# Mutating a minibinder against a polymerase beta nucleotidyltransferase domain protein

The target is a bacterial polymerase beta nucleotidyltransferase domain-containing protein.

Target sequence: MKRILKKIAKELSKIEDVKSIILYGGLARGEFTSRSDLDLFILTTEDKTQKEIHDKVIELESEIGRNIQPTIRTIVELQKTDTGLLQNIFQEGKILYLREPSDIPSAILLQQKPYLIYSFQISSLPQKDKVRFNRQLYEQTRKGYKYKGLLQEIGGQKLSAGCVMIPYEQKEKIEKFFKKFKVKFEQLKVWK

Starting minibinder: MRPRPPYSDPEAIAMVAQVRRIAGENEVEPLAVYELENGSFIVDALVTYPSGRRERLPFEAEPQ

A model of the two together, with the target as the first chain:
């Protein structure tokens, strides 16, 4: 399998306008069968490159004895690509070829779901308020019972001390909580 | 989009620094920095959590 994928990447990368090649679908997930198609996402700079890619794919299919399902997009077309396909490629895909490190499709990254990462410090709070803050934000186990915190309730995740990731639509809830305790915070949007 | 070198371009360095400040104890390796048409930046980064788990996350950063 690795030898076949290496051959595919080598031959398709000879086409100058091919910027990246990503394996996705069942084979990328490790779902191998002798009849599985090779699902390839191919990023190009020019629409005219599609014919040259398809011709090379036909040659490769004959040589390797497997069907190849190419999805060919220009950078501009990424913005119009189906979200489900982009999620599969971004989350499960294996990169077979990059012409340059900057050839990763930025439009795919912007089309993912928005999250916010918050950074905050509670060191300036009175100790009693630090205890209340942590008890209300994070899950607690008291007397054998588990109590959900706000973070868990809104589908957030603790990344590290003073750093949490929140679904974007929950922004108001988490910021209201920080303001209730007079906690200063910074935040950046991420896409996942 | 025009990629900006994350280790030598002053604006890209500033955007990476912004991401690292927010990421705190999570390690950040910038893979690429892109300037968008609206003046924002994407910092495409590999984040390493304290557990050792790694995740690729594109951050949207703003010039200060």
């Amino acid at each position: 399998m690795k030898r076949i994928l290496k051959k595919i990447a080598k031959e398709l990368s000879k086409i100058e306008d091919v910027k990246s090649i990503i394996l996705y679908g069942g084979l990328a997930r490790g779902e191998f069968t002798s009849r599985s198609d090779l699902d390839l996402f191919i990023l190009t700079t020019e629409d005219k490159t599609q014919k040259e890619i398809h011709d090379k794919v036909i040659e490769l299919e004959s040589e390797i004895g497997r069907n190849i399902q190419p999805t060919i997009r220009t950078i501009v077309e990424l913005q119009k690509t189906d979200t489900g396909l982009l999620q599969n490629i971004f989350q499960e895909g294996k990169i077979l070829y990059l012409r340059e490190p900057s050839d990763i499709p930025s439009a795919i990254l912007l089309q993912q779901k928005p999250y916010l990462i918050y950074s905050f410090q509670i060191s300036s709070l009175p100790q009693k308020d630090k205890v209340r803050f942590n008890r209300q934000l994070y899950e607690q186990t008291r007397k054998g019972y588990k109590y959900k915190g706000l973070l868990q309730e809104i589908g957030g995740q603790k990344l590290s001390a003073g750093c949490v990731m929140i679904p974007y639509e929950q922004k108001e809830k988490i910021e209201k909580f920080f303001k209730k305790f007079k906690v200063k915070f910074e935040q950046l949007k991420v896409w996942k | 989009m025009r990629p900006r070198p994350p280790y030598s371009d002053p604006e890209a360095i500033a955007m990476v620094a912004q991401v690292r400040r927010i990421a705190g104890e999570n390690e950040v390796e910038p893979l690429a920095v892109y300037e968008l048409e609206n003046g924002s930046f994407i910092v495409d980064a590999l984040v390493t959590y304290p557990s050792g788990r790694r995740e690729r996350l594109p951050f949207e950063a703003e010039p200060q």

Every structure and effect on binding here is a prediction model's guess, presumably reasonable but not measured.

## What do V19S and Y34F do?

This pair underperforms the start in silico by a wide margin and is dropped. The binder's helical V19 only grazed target L188, and its Y34 had no stable contact. The variant cannot be placed reliably, which those sparse contacts hardly explain.

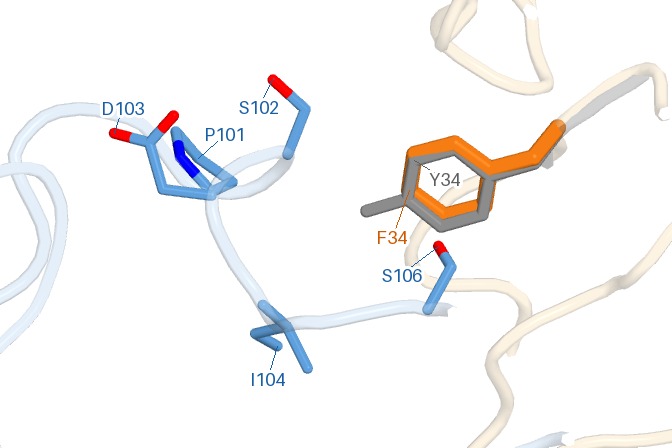
Y34F overlaid on the earlier pose near target D103 and I104, with the old side chain gray, the new one orange and target residues blue. Here and below, any dashes link polar atoms that lie close in one sampled model; the text counts only contacts that most of the models share.

## How do L57I and F59V fare?

They underperform badly in silico. On the binder's third strand, L57 lay against target K192, and F59 against target I117 and V190. No convincing pose remains, perhaps because these beta-branched replacements, especially the small valine, cannot fill the same space.

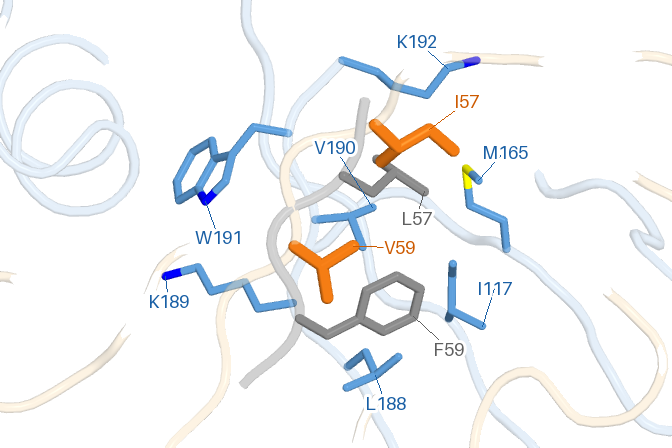
F59V and L57I beside target I117, V190 and K192.

## What happens with I22R, Y34Q and R56M?

The trio falls far below the start in silico, with no dependable pose. Of these binder residues, only I22 had steady contacts, nestling among target I117, S119 and E186 through L188. A charged arginine plausibly suits that partly hydrophobic patch poorly, though it is not tested alone.

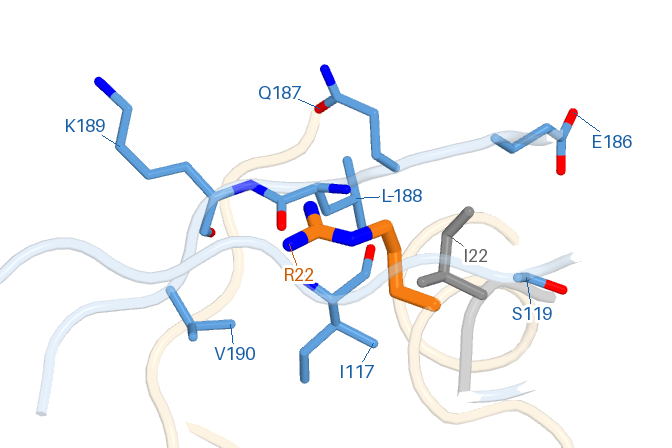
I22R overlaid on the earlier pose, near target I117, S119 and L188.

## Where do Y49I and P58M lead?

Together they greatly outperform the start in silico and become the running best. Binder I49 touches target L159, as the tyrosine did. M58 keeps the backbone hydrogen bond and packing with target W191 while trading target L109 for I108, and binder L57 gains target M165. Replacing proline may let the strand pair more comfortably, but either mutation could be responsible.

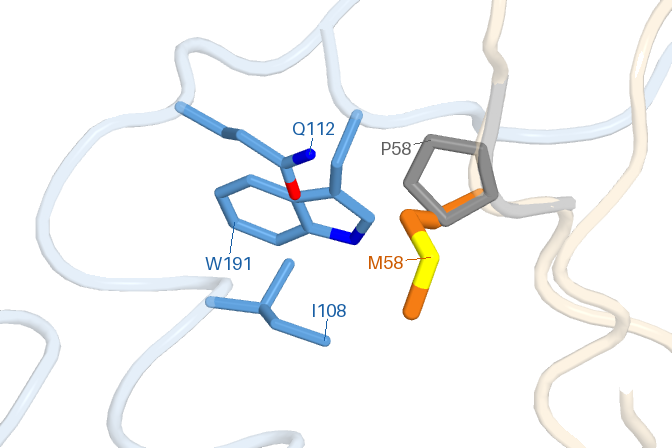
P58M near target I108 and W191, with the old binder overlaid on the new pose.

## What about V19M, A23Y and E55Q?

This variant heavily underperforms the running best in silico and has no trustworthy pose. Binder V19 and A23 only brushed the target, while E55 formed a salt bridge with target K192. Removing that charge, or enlarging two helix residues at once, could be the cause.

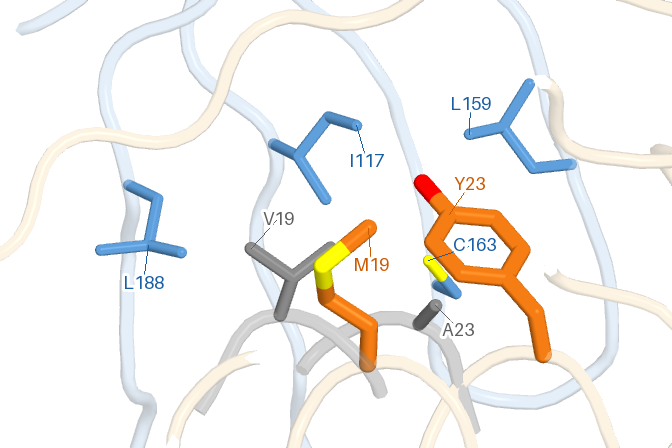
A23Y and V19M overlaid on the earlier pose, near target I117, C163 and L188.

## How do A23M, I49Y and M58Y compare?

They outperform the running best in silico and are carried forward. Binder A23 skimmed target S160 and C163, whereas M23 reaches the hydrophobic I117 and L188, a likely match for its flexible, nonpolar side chain. The tyrosines at 49 and 58 keep their predecessors' partners.

The pose also moves. Binder I22 gives up packing with target I117, S119 and Q187 but gains a backbone hydrogen bond to S119, and binder E25 engages target S160 and A161. No single mutation can take the credit.

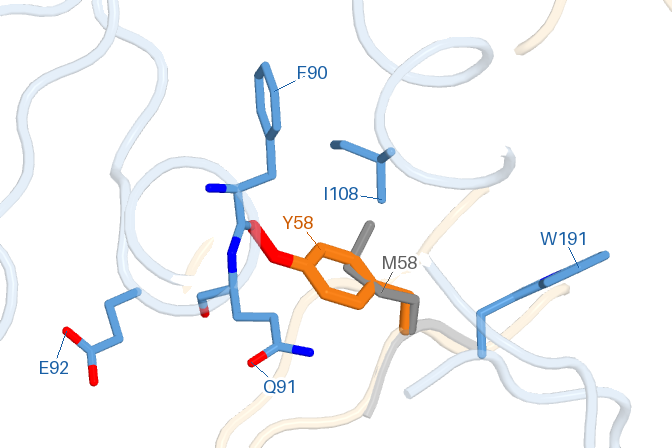
M58Y near target I108 and W191, with the old binder overlaid on the new pose.

## What comes of M1I, E37W and R56H?

The result is a tie in silico, so the running best stays. Binder loop positions 1 and 37, previously without stable contacts, now both meet target I95, and H56 grazes target K192 as arginine did. The extra packing brings no net predicted benefit.

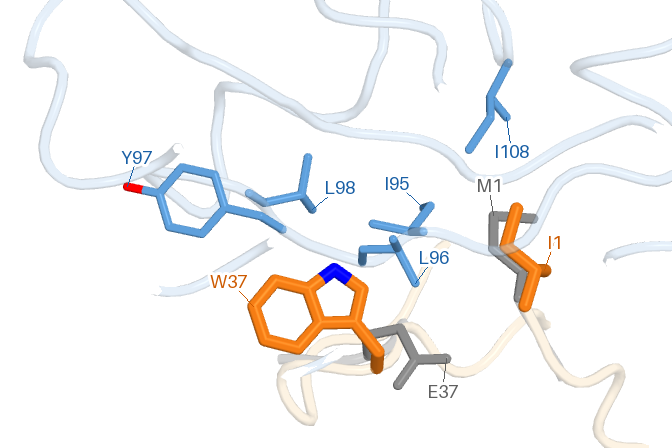
M1I and E37W near target I95 and L96.

## What do Y58H and E60L change?

In silico, this pair outperforms the running best and replaces it. In a shifted pose, binder H58 exchanges tyrosine's packing for a hydrogen bond to target Q112. L60 retains glutamate's contact with target K189 and adds packing against W191, whose broad ring probably suits leucine. Both positions keep their backbone hydrogen bonds to the target strand, and either mutation may supply the gain.

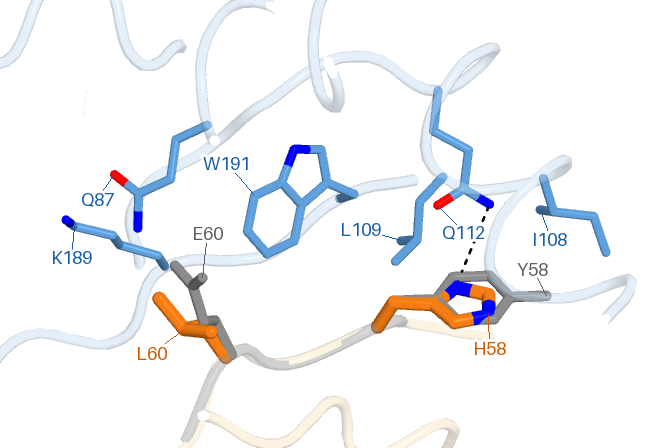
Y58H and E60L near target Q112, K189 and W191.

## How does the design take R56K and F59H?

It underperforms in silico, and neither mutation is kept. The pose shifts, with binder position 56 still at the fringe. F59 covered target L188 and V190, but H59 reaches only V190, suggesting that a smaller, more polar ring serves this greasy surface less well.

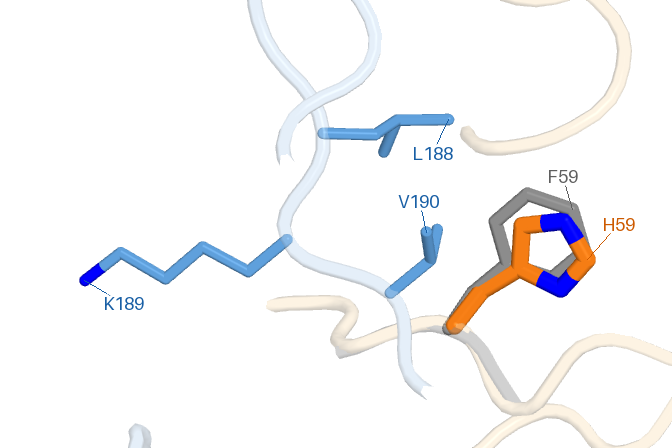
F59H beside target L188, K189 and V190.

## What is the effect of M1N and E25Q?

They roughly match the running best in silico and are left behind. The pose moves, the previously free binder position 1 brushes target K94 and I95, and Q25 rests more firmly on target S160 than glutamate did. These peripheral changes appear to matter little.

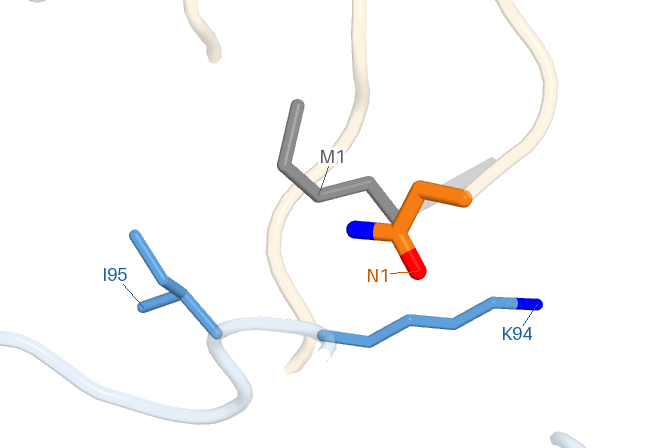
M1N near target K94 and I95.

## Where do Y34D and H58R land?

They underperform the running best in silico. Binder R58 keeps histidine's hydrogen bonds and adds packing with target Q112 and W191. Position 34, previously unengaged, forms a salt bridge with target K94, and the shifted binder makes others with target K2 and K6. These added contacts do not explain the decline.

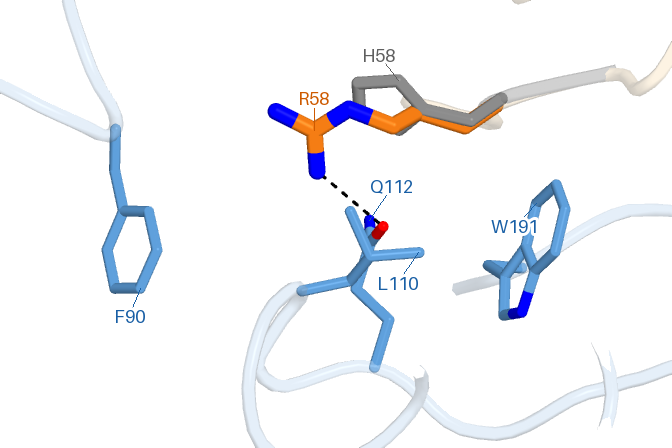
H58R near target L110, Q112 and W191.

## What follows from R21P and L57E?

The variant underperforms severely in silico, with no reliable placement. Binder R21 formed a salt bridge with target E186; proline removes the charge and may distort the helix. L57 lay against target K192, and although glutamate could attract that lysine, it would also bring charge near hydrophobic residues.

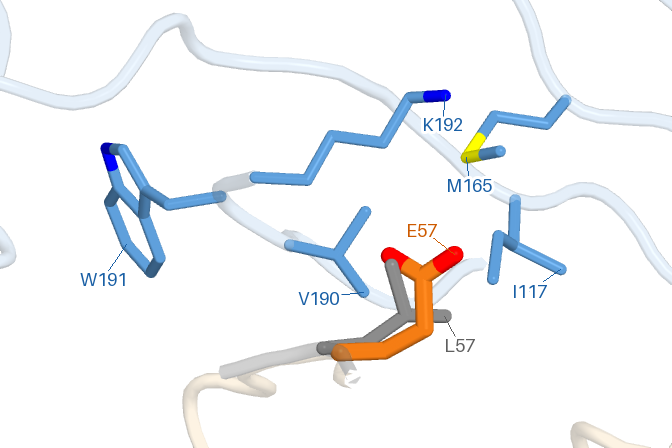
L57E overlaid on the earlier pose, near target M165, V190 and K192.

## How do Y49F, H58L and F59Q perform?

Far below the running best in silico. Binder F49 still touches target L159, but L58 swaps the hydrogen bond to target Q112 for packing. Q59 still meets target L188 and V190, now with a polar amide. That mismatch would echo F59H, although neither step isolates position 59.

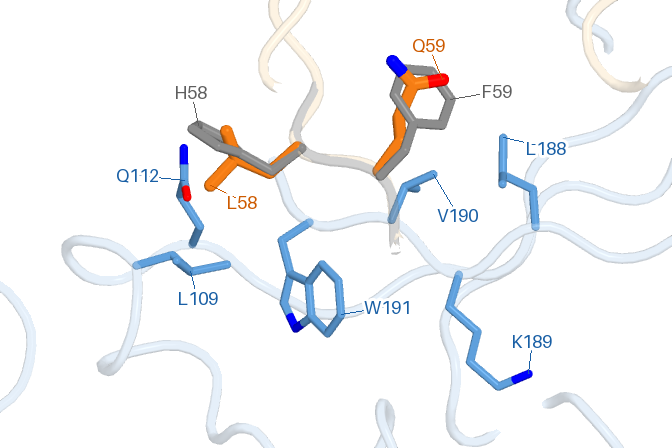
H58L and F59Q near target Q112, L188, V190 and W191.

## What happens with P50Q and R56A?

In silico, the pair underperforms by a large margin. Binder P50 rested on target S160, a contact Q50 loses, while position 56 remains marginal. As the pose shifts, binder I22 loses its hydrogen bond to target S119, and M23 leaves target L188. Proline's rigidity may have helped seat the binder.

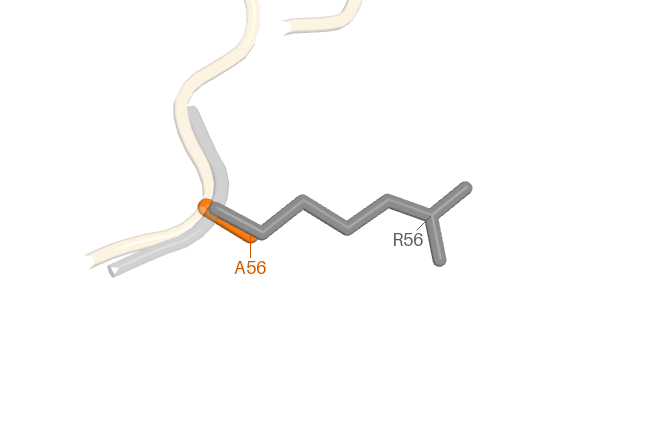
R56A, with no target residue close enough to draw.

## What about I22Y, E37I and R53H?

These underperform the running best in silico. Binder Y22 keeps isoleucine's contacts and adds target Q187, but the pose moves and binder R21 loses its salt bridge to target E186. Positions 37 and 53 make glancing contacts at most, so the bulky ring is a plausible cause.

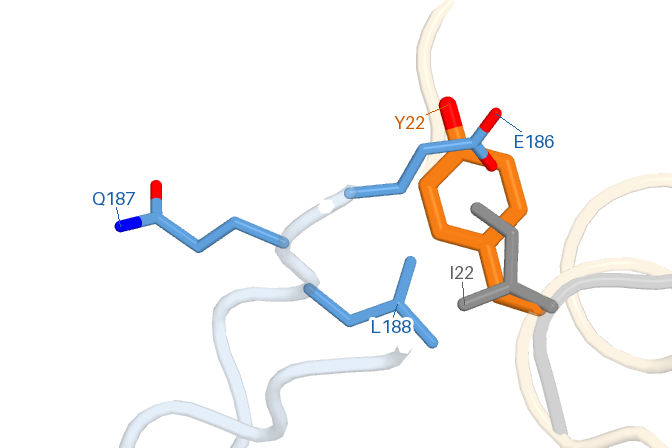
I22Y beside target E186, Q187 and L188.

## How do M1W, E37V and R53S fare?

They draw level in silico and are not adopted. From previously unengaged binder positions, W1 reaches target P105, S106 and L109, and V37 meets target Q79. S53 loses arginine's faint contacts. Again, more loop packing yields no net predicted gain.

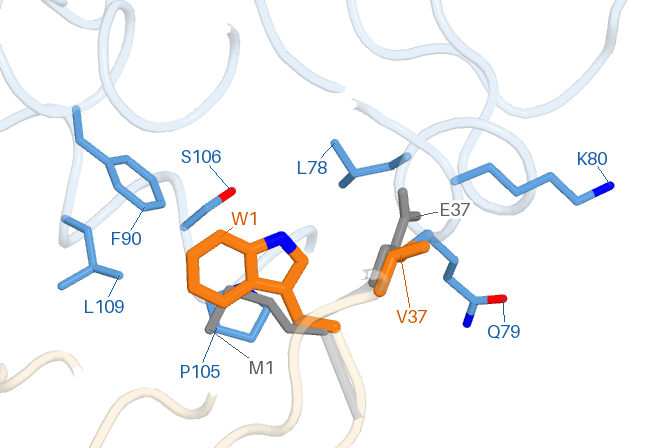
M1W and E37V near target Q79, P105 and L109.

## What do I22V and H58R do?

Performance in silico is about unchanged, and the running best stands. Binder V22 preserves isoleucine's contacts. R58 leans on target Q112 instead of hydrogen bonding to it and keeps the backbone bond to target W191. This suggests that arginine alone may not account for the decline seen with Y34D.

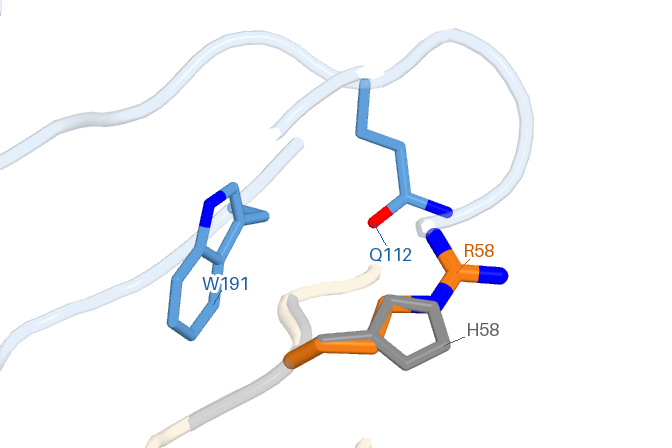
H58R beside target Q112 and W191.

## The design with A23M, P58H and E60L

The overall best comes from the Y58H and E60L step. It far outperforms the start in silico, and its interface is predicted with confidence.

Final sequence: MRPRPPYSDPEAIAMVAQVRRIMGENEVEPLAVYELENGSFIVDALVTYPSGRRERLHFLAEPQ

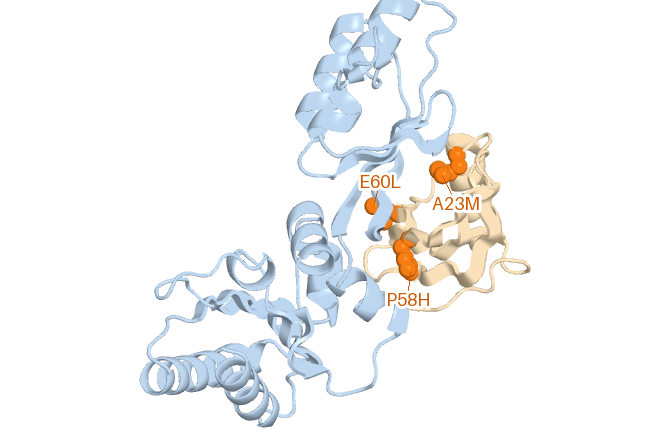
The final complex, with the target pale blue, the binder pale orange and side chains that differ from the start as orange spheres.

## What does this target want from a binder?

The predictions favor a binder strand whose backbone pairs with target W191 and K189 through positions 58 and 60. Position 58 accepts varied side chains, and the best combination has histidine there, reaching target Q112, with leucine at 60 against target W191. Binder F59 covers target L188 and V190, while L57 and E55 meet target K192.

On the binder's helix, the predictions favor arginine at 21 for target E186, a compact hydrophobic residue such as isoleucine or valine at 22, and methionine at 23 for target I117 and L188. Binder Y49 rests on target L159, and N26 and P50 hold target S160.

Variants with small or polar residues at 59, arginine or tyrosine at 22, proline at 21, glutamate at 57 or glutamine at 50 all underperform in silico, though always alongside other mutations. Extra contacts from binder positions 1 and 37 bring no evident gain in predicted binding.